Target, a bacterial translation elongation factor-like protein: MAETKVGTIKHYYDHIGVGVLEVSKTVKVGDKIHLKGKVTDFTQEVSSMQSEHKDIDSAKAKEIVGLKTDQQVEEKDEVFKVG

Starting antibody Fv, numbered sequentially along each chain: VH: QVQLVQSGAEVKKPGASVKVSCKASGYTSTNYVIHWVRQAPGQGLEWMGRIGFDDGFTKYAPRLQDRVTMTRDTSTSTVYMELSSLRSEDTAVYYCARFDQFEPNGMDVWGQGTTVTVSS VL: DVVMTQSPLSLPVTLGQPASISCKSSQSLLDDVGNSLLNWFQQRPGQSPRRLIYKASNRSSGVPDRFSGSGSGTDFTLKISRVEAEDVGVYYCMQSLQTPLTFGQGTRLEIK

Here is the predicted structure of the unmutated complex.
């Protein structure tokens, strides 16, 4: 499947399972994403995102948002939208 | 209003297991993470691990990861912490405490504590 | 593991006088946006811990304004401007930047 880079993980809060995503292209709740890095390689659905303590349905380029991750990720991991 | 209510005190022998429950009430959201912290008599606080209520995703303290298991039951809003191969040094008060899912500062709500005594 | 070191470990204080508790971390607690992920808890005798301060300086809801937190990075302070009888207990700092979450040893505050 074609994949489009949508952002980069800037930080990971492993005690709550949330990555800080710097968005480069629009990503939405319900999208299928592939998280890739030095040791990271898995897919998940975007189940929840927040900006400024509020749930959001969509994150756009240049936004920095909280992304709930299904597995551990690391700083500099790249996030791709699948399809 | 928002409460975490834990199961009652337990007395166990070395080598046994204990399972402590933590029931959330006053919440309707599943966007929270339950952490477990224990306190041996007269001692400080030790983090044991956490479980995301929504996804069941766990992270354990490395010192305990071979002996601790956390699970949840979404139908009853209850989280469980099980500690196996108990030793006398596991005698402690066990607390559950919550983080909001997206708030890296947490433990704003604590359970009342569950005393576990391990003695021969 | 991030080591959290509190001082003093025992703090006798005269009623109405100020109290100050230090907490130092073995590494910076700054996150990507510049907040220090340092929390302060109070544990009154026989009770569960209660959060007083988060993000080093933000008071939790319902915490009296005589409690204040300061510091950034590795050095943090909890202050009580005027100690009251209900302030007796043990105070813990905790870092929430990374797992395992770690606490200071505790500071026992007593009225002398």
């Amino acid at each position: 499947m074609a994949e489009t880079k949508v952002g980069t993980i800037k930080h990971y809060y492993d005690h709550i399972g949330v990555g800080v995503l710097e968005v480069s292209k629009t990503v939405k709740v319900g999208d299928k994403i592939h998280l890739k890095g030095k040791v990271t390689d898995f897919t998940q659905e975007v189940s929840s995102m927040q900006s400024e303590h509020k749930d959001i349905d969509s994150a756009k380029a240049k936004e920095i948002v909280g992304l709930k991750t299904d597995q551990q990720v690391e700083e500099k991991d790249e996030v791709f939208k699948v399809g | 209003q928002v409460q975490l209510v834990q199961s009652g005190a337990e007395v166990k022998k070395p080598g046994a297991s204990v399972k402590v429950s933590c029931k959330a009430s006053g919440y309707t959201s599943t966007n929270y993470v339950i952490h477990w912290v224990r306190q041996a008599p007269g001692q400080g606080l030790e983090w044991m691990g956490r479980i995301g209520f929504d996804d069941g995703f766990t992270k354990y303290a490395p010192r305990l990861q071979d002996r601790v298991t956390m699970t949840r039951d979404t139908s009853t809003s209850t989280v469980y912490m099980e500690l196996s191969s108990l030793r006398s040094e596991d005698t402690a008060v066990y607390y559950c405490a919550r983080f909001d899912q997206f708030e890296p500062n947490g433990m704003d709500v604590w359970g009342q504590g569950t005393t576990v005594t391990v003695s021969s | 593991d991030v080591v959290m070191t509190q001082s003093p470990l025992s703090l006798p204080v005269t009623l109405g006088q100020p109290a100050s508790i230090s907490c130092k971390s073995s590494q910076s607690l700054l996150d990507d946006v510049g907040n220090s992920l340092l929390n302060w808890f109070q544990q009154r005798p026989g009770q569960s811990p209660r959060r007083l301060i988060y993000k080093a300086s933000n008071r939790s809801s319902g915490v009296p304004d005589r409690f204040s937190g300061s510091g950034s990075g590795t050095d943090f302070t909890l202050k009580i401007s005027r100690v009251e009888a209900e302030d007796v207990g043990v105070y813990y700092c905790m870092q929430s930047l990374q797992t395992p979450l770690t606490f200071g040893q505790g500071t026992r505050l007593e009225i002398k």

All structures and binding outcomes described here are computational predictions, not experimental observations.

With VH F99Y + VL S96G applied to the starting design, the modelled interface deteriorates sharply. In the parent, VH Phe99 in CDR-H3 lies against target His15 and Ile16, while VL Ser96 in CDR-L3 touches the same histidine and hydrogen-bonds to it through the serine backbone. The variant cannot be placed reliably on the target, so its contacts are unknown. An added hydroxyl may be hard to accommodate, or glycine may loosen the loop. Neither change is kept.

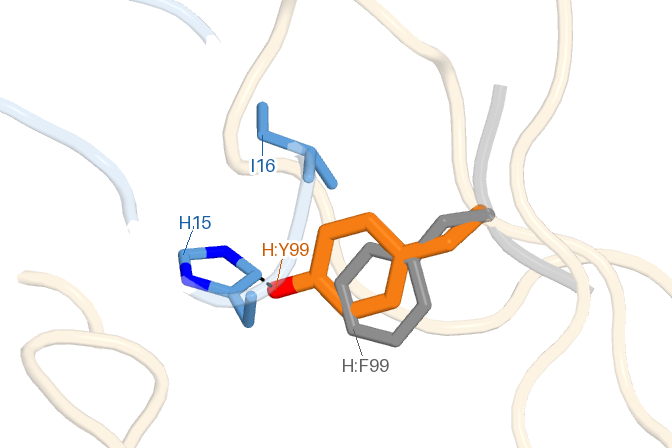
VH F99Y beside target His15 and Ile16, with the old side chain in gray, the new one in orange and target residues in blue. Throughout, dashed lines are the polar contacts of just the one model drawn; the text follows the consensus of the predictions, so the two can differ.

VH E103D + VL D32G improves the modelled interface and becomes the parent. VL Asp32 in CDR-L1 rests against target Lys10 and His11, but its carboxylate is close to that of target Glu75. Glycine removes the charge and forms a backbone hydrogen bond to target His11. In CDR-H3, VH residue 103 only grazes target Ile16 and His53, whether glutamate or aspartate. Relief of repulsion is a plausible explanation, although the changes are not tested separately. The gain comes despite the loss of a salt bridge between VH Asp54 and target Lys68.

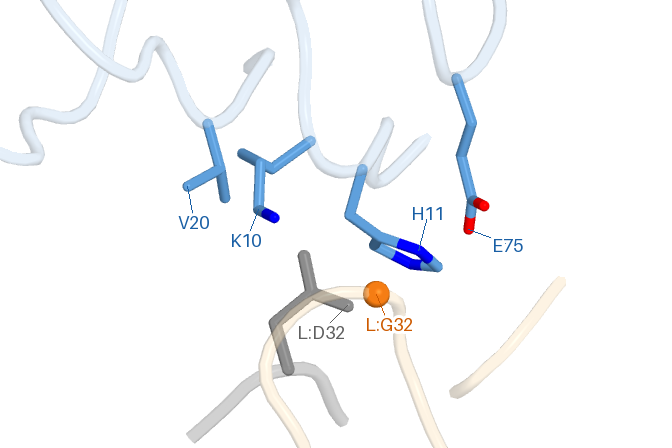
VL D32G with target Lys10, His11, Val20 and Glu75.

The next design carries VH F57K + VL L101A, and its modelled interface deteriorates greatly. The parent sets VH Phe57 in CDR-H2 against target Asp70, and VL Leu101 in CDR-L3 against target His15. Lysine could in principle pair with the aspartate, but no dependable bound arrangement emerges to support this. Shortening leucine to alanine may leave a gap beside the histidine. The parent is retained.

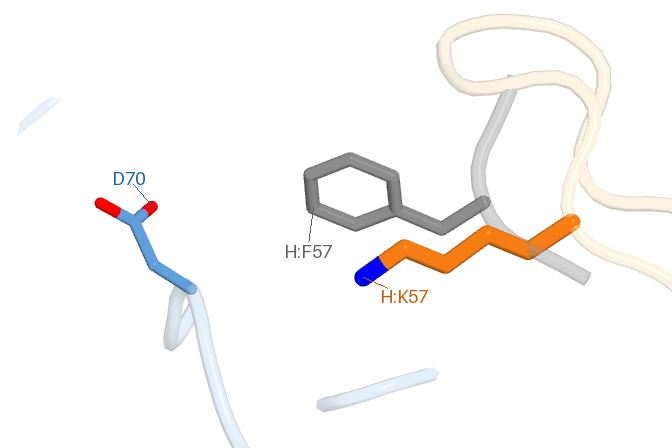
VH F57K next to target Asp70.

For VH G52I + VH F57N, the modelled interface improves, and both CDR-H2 changes are carried forward. VH Gly52 has no persistent contact, whereas isoleucine reaches the edge of target Ile16, Gly17 and Lys68. VH Asn57 keeps only a trace of the contact that phenylalanine makes with target Asp70. These faint contacts do not readily explain the gain. Isoleucine may fill space or steady the loop, and asparagine may be a more suitable neighbour for a carboxylate.

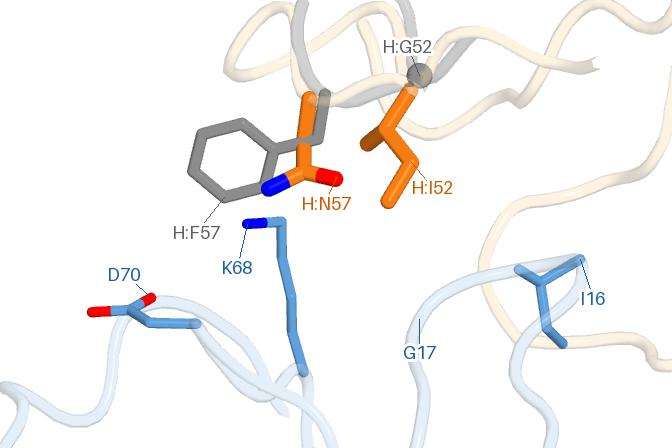
VH G52I + VH F57N with target Ile16, Gly17, Lys68 and Asp70.

VH R50H + VH F99N causes a large deterioration of the modelled interface and is set aside. VH Arg50 in CDR-H2 hydrogen-bonds to the backbone of target Asp14; the shorter histidine loses this bond while remaining against target His15. VH Asn99 hardly reaches target His15 and Ile16, which phenylalanine covers. Target His15 also loses its backbone hydrogen bond with VH His35 and its packing against VL Ser96, suggesting that the pair loosens the whole pocket around it.

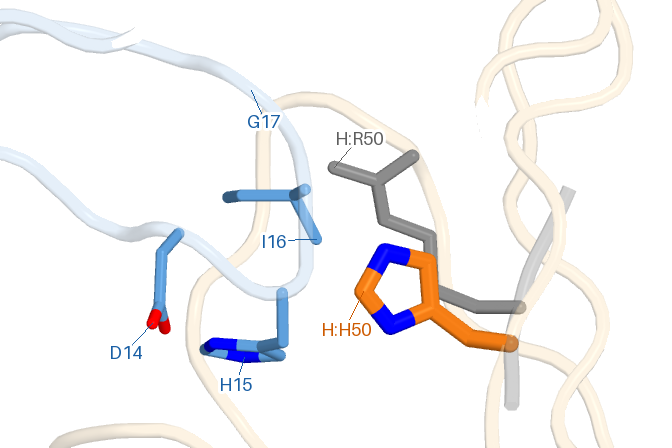
VH R50H alongside target Asp14, His15, Ile16 and Gly17.

With the single change VH N31K, the modelled interface improves. VH Asn31 in CDR-H1 only brushes target Asp55, a loop residue, whereas lysine lies against it and forms a salt bridge. The longer, positively charged side chain probably supplies both the reach and the complementary charge that this acidic site favors. This design becomes the parent.

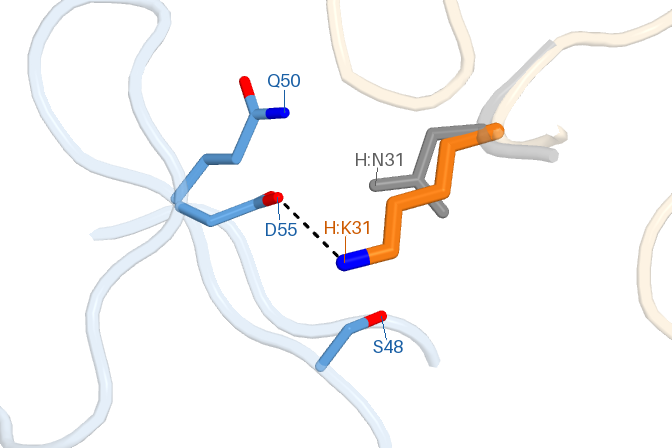
VH N31K with target Ser48, Gln50 and Asp55.

The modelled interface of VH F99E + VL S96N deteriorates, leaving the parent in place. VH Glu99 still contacts target Ile16 and replaces aromatic packing on target His15 with a hydrogen bond, while VL Asn96 preserves the contacts of serine. New hydrogen bonds link VH Arg50 to the target His15 backbone and VH Asp103 to target His53. However, VH His35, VH Gln101 and VH Pro104 lose theirs to the target His15–Ile16 segment. The new polar contacts apparently do not compensate for the disturbed fit.

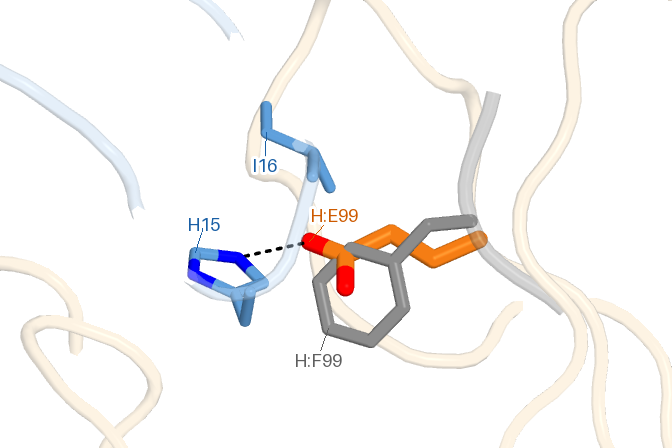
VH F99E beside target His15 and Ile16.

VL G32S leaves the modelled interface essentially unchanged. Where glycine bonds to target His11 through its backbone, serine hydrogen-bonds to both target His11 and the backbone of target Lys10. The added bonding brings no evident benefit, which suggests that a small, uncharged residue is sufficient here. Glycine stays in the parent.

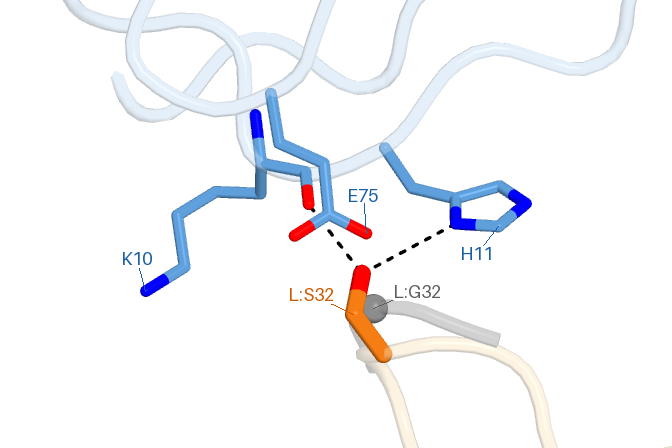
VL G32S with target Lys10, His11 and Glu75.

On introducing VH F99H + VL D31S, the modelled interface deteriorates severely. Although aromatic, histidine is smaller and more polar than VH Phe99, and it trades close contact with target His15 and Ile16 for a glancing touch on the latter. In CDR-L1, VL Ser31 stays against target His11 but gives up the packing and hydrogen bond that aspartate provides to target Tyr13. Target His15 gains a backbone bond with VH Arg50, yet loses its bond with VH His35 and its packing against VL Ser96. Either change could be responsible, and both are dropped.

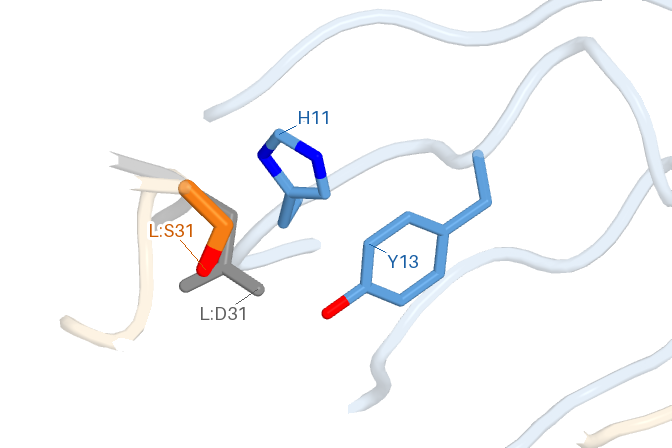
VL D31S next to target His11 and Tyr13.

VL T99I makes little difference to the modelled interface and is not adopted. Like threonine, isoleucine at this CDR-L3 position lies against target Asp14 and His15 and bonds to the aspartate through its own backbone. The hydroxyl's hydrogen bond to target Asp14 disappears, as does the salt bridge from VH Lys59 to that residue. Backbone bonding and a branched shape may therefore matter more here than side-chain polarity.

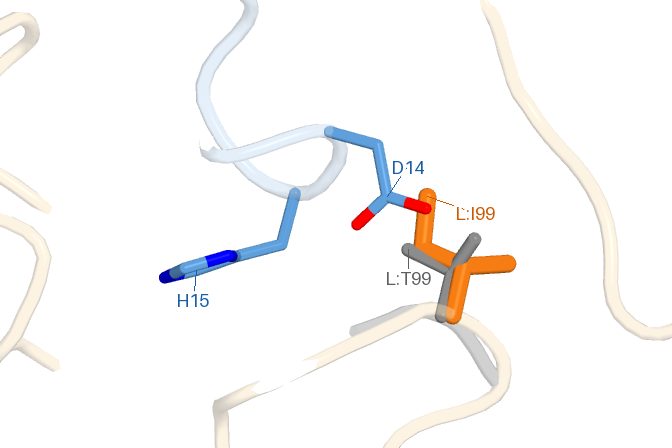
VL T99I beside target Asp14 and His15.

In the design with VL G32H + VL L101T, the modelled interface deteriorates. VL His32 spreads over target His11, Tyr13 and Val20 and hydrogen-bonds to the tyrosine, but target His11 loses the backbone bond from glycine and its contact with VL Asp31. VL Thr101 largely withdraws from target His15, while VH Asn57 gains a bond to the target Asp70 backbone. Crowding in CDR-L1 or loss of the leucine's nonpolar surface could outweigh the added contacts. The parent stands.

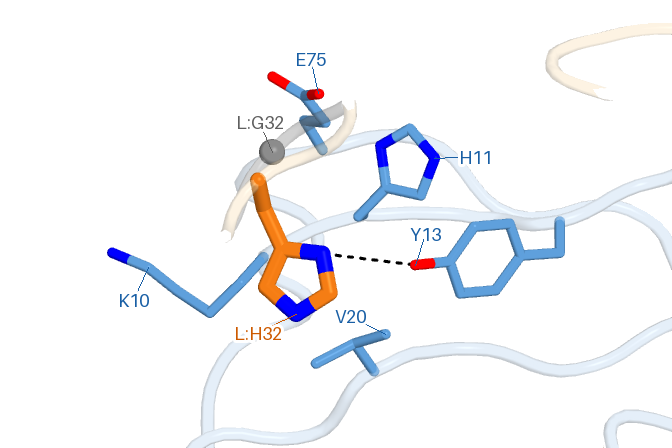
VL G32H among target Lys10, His11, Tyr13, Val20 and Glu75.

VH K31N + VL S96D is not retained, as the modelled interface deteriorates steeply. Restoring VH Asn31 removes the salt bridge to target Asp55, which probably accounts for part of the loss. VL Asp96 keeps the contacts of serine with target His15, but may bring charge into a site poorly suited to it. VH Gln101 also leaves target Lys68, and VL Gly32 loses its bond to target His11. New contacts from VH Arg50 to target His15 and from VL Leu97 to target His11 do not make up the difference.

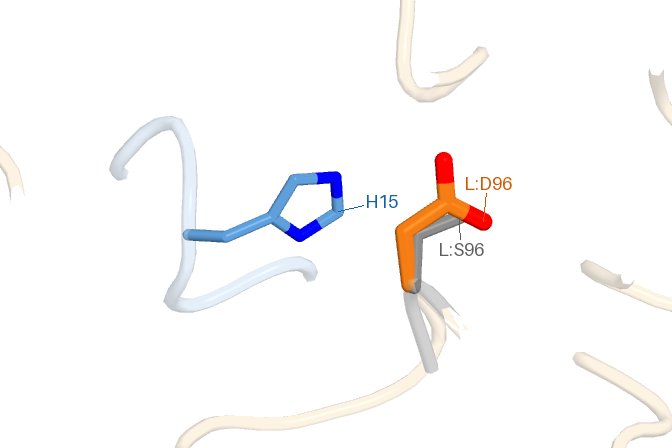
VL S96D next to target His15.

With VH Q101V + VL Q98H, the modelled interface deteriorates greatly, and the parent is kept. VH Gln101 in CDR-H3 hydrogen-bonds to the target Ile16 backbone and lies along target Lys68. Valine, short and lacking an amide, merely skims target Ile16 and Val18. VL Gln98 has only a marginal contact with target Asp14 to lose, but its neighbour VL Thr99 also forfeits its backbone bond to that residue. The lost backbone bonds may matter more than the polar contacts that VH Lys31 and VH Arg50 gain.

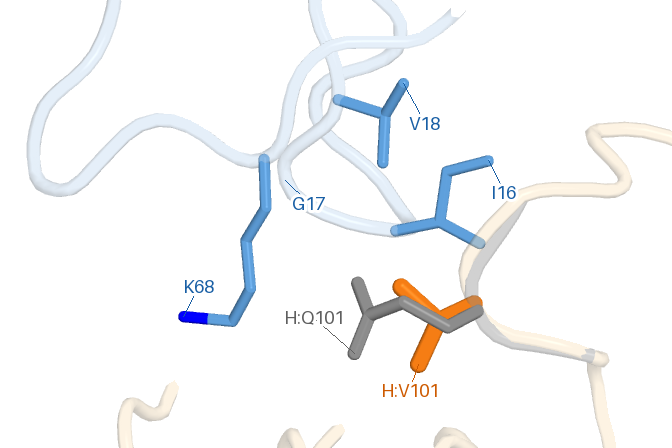
VH Q101V with target Ile16, Gly17, Val18 and Lys68.

VH P104M + VL L97Q produces a sharp deterioration of the modelled interface and is discarded. VH Pro104 in CDR-H3 fits against target Tyr13 and Ile16 while its backbone bonds to target His15. Methionine keeps the tyrosine contact and the bond but leaves target Ile16, and VH Phe102 separates from target Lys68. VL residue 97 is peripheral in both forms. The proline ring may hold CDR-H3 in a complementary shape, although this pair does not isolate its role.

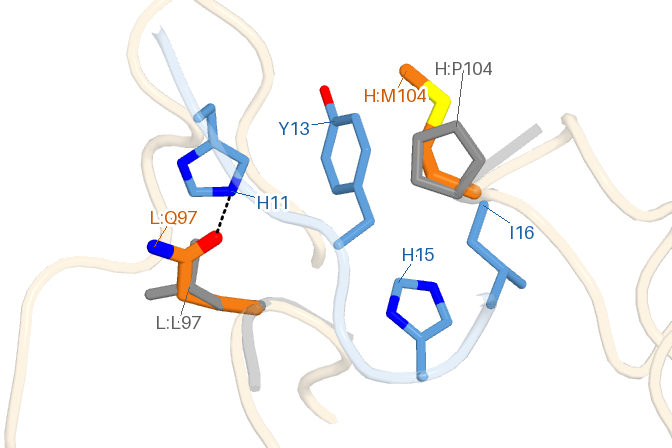
VH P104M + VL L97Q with target His11, Tyr13, His15 and Ile16.

When VH R50T is made alone, the modelled interface deteriorates severely. Threonine still contacts target His15 but, like histidine at this position, does not bond to the target Asp14 backbone. VH His35 and VL Gly32 lose their hydrogen bonds to target His15 and His11, respectively, and VH Phe102 leaves target Lys68. Added packing by VH Ile52 and VL Val33 does not offset this. Arginine is kept; its long reach to the target backbone appears to help position the surrounding interface.

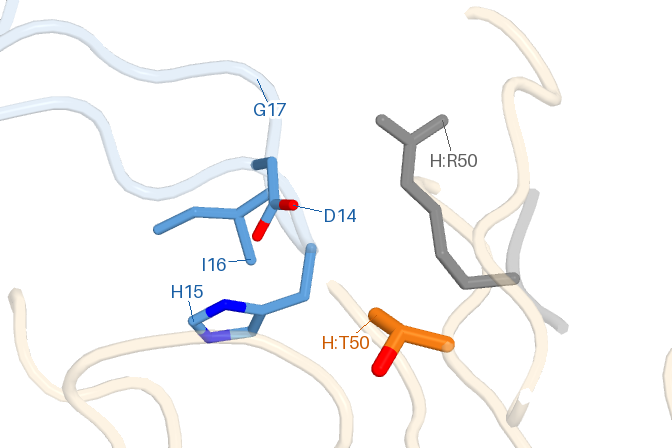
VH R50T alongside target Asp14, His15, Ile16 and Gly17.

After VH D103L, the modelled interface deteriorates. VH Asp103 makes only a faint contact with target Ile16, whereas leucine settles against target His53. In exchange, VH Pro104 loses its packing on target Ile16, and VL Gly32 its bond to target His11. The new contact may draw CDR-H3 away from more useful ones, and aspartate is retained.

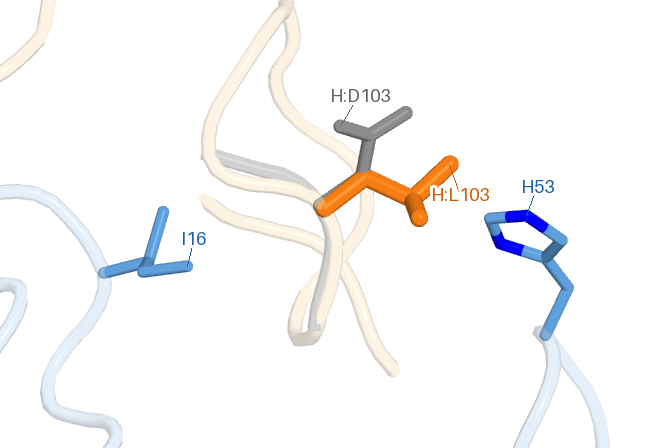
VH D103L with target Ile16 and His53.

For VH I52M, the modelled interface deteriorates, so isoleucine remains. Methionine replaces light contacts with target Ile16, Gly17 and Lys68 by closer packing on target Gly17, while VH Gln101 loses its hydrogen bond to the adjacent target Ile16 backbone. The longer side chain may press on this loop enough to disturb the bond.

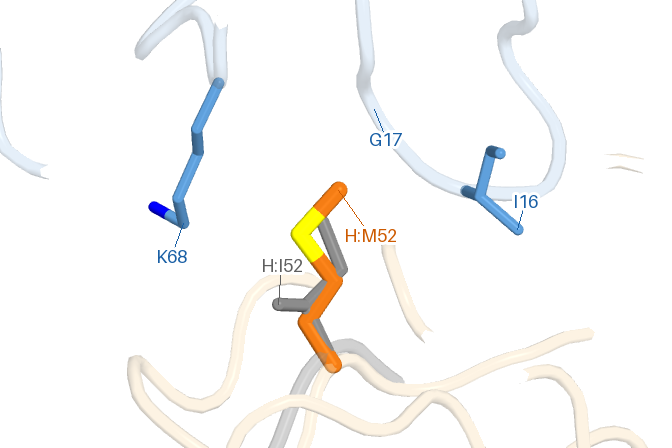
VH I52M beside target Ile16, Gly17 and Lys68.

The best design overall carries VH N31K + VH G52I + VH F57N + VH E103D + VL D32G. Its modelled interface is greatly improved over the start and is predicted with confidence.

Final sequence: VH: QVQLVQSGAEVKKPGASVKVSCKASGYTSTKYVIHWVRQAPGQGLEWMGRIIFDDGNTKYAPRLQDRVTMTRDTSTSTVYMELSSLRSEDTAVYYCARFDQFDPNGMDVWGQGTTVTVSS VL: DVVMTQSPLSLPVTLGQPASISCKSSQSLLDGVGNSLLNWFQQRPGQSPRRLIYKASNRSSGVPDRFSGSGSGTDFTLKISRVEAEDVGVYYCMQSLQTPLTFGQGTRLEIK

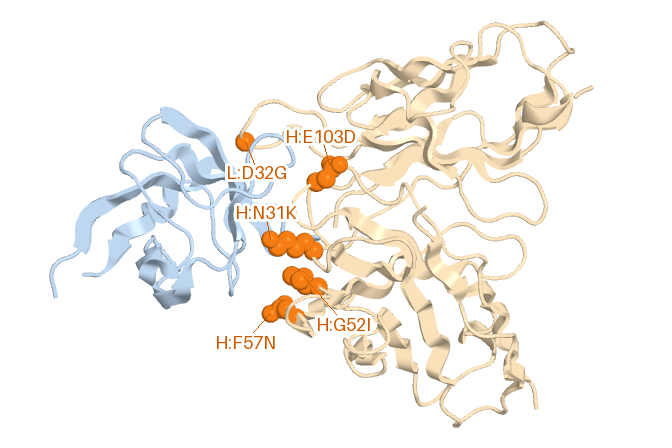
The final complex, with the target in pale blue, the binder in pale orange and side chains that differ from the start as orange spheres.

The predictions favor a binder that encloses the target's Asp14–His15–Ile16 loop and hydrogen-bonds to its backbone through VH Arg50, VH His35 and VH Gln101. Nonpolar surface from VH Val33, VH Phe99, VH Pro104 and VL Leu101 surrounds this loop, supported by backbone bonds from VL Ser96 and VL Thr99, the latter replaceable by isoleucine. VL Asp31 and VL Leu37 hold target Tyr13. The aromatic VH Phe102, which is never varied, covers the strand surface at target Val18, Ser48–Gln50 and Gly66–Lys68.

Around this core, the predictions favor lysine at VH 31 opposite target Asp55, a small neutral residue at VL 32 near target Glu75, and VH Ile52 together with VH Asn57. In the final model, VH Asp55 also forms a salt bridge with target Lys68. The predictions argue against shortening VH Arg50, and every design with a more polar residue at VH 99 fares worse, though always alongside a second change. New side-chain contacts are best avoided when they cost the existing packing and backbone hydrogen bonds around target His15 and Ile16.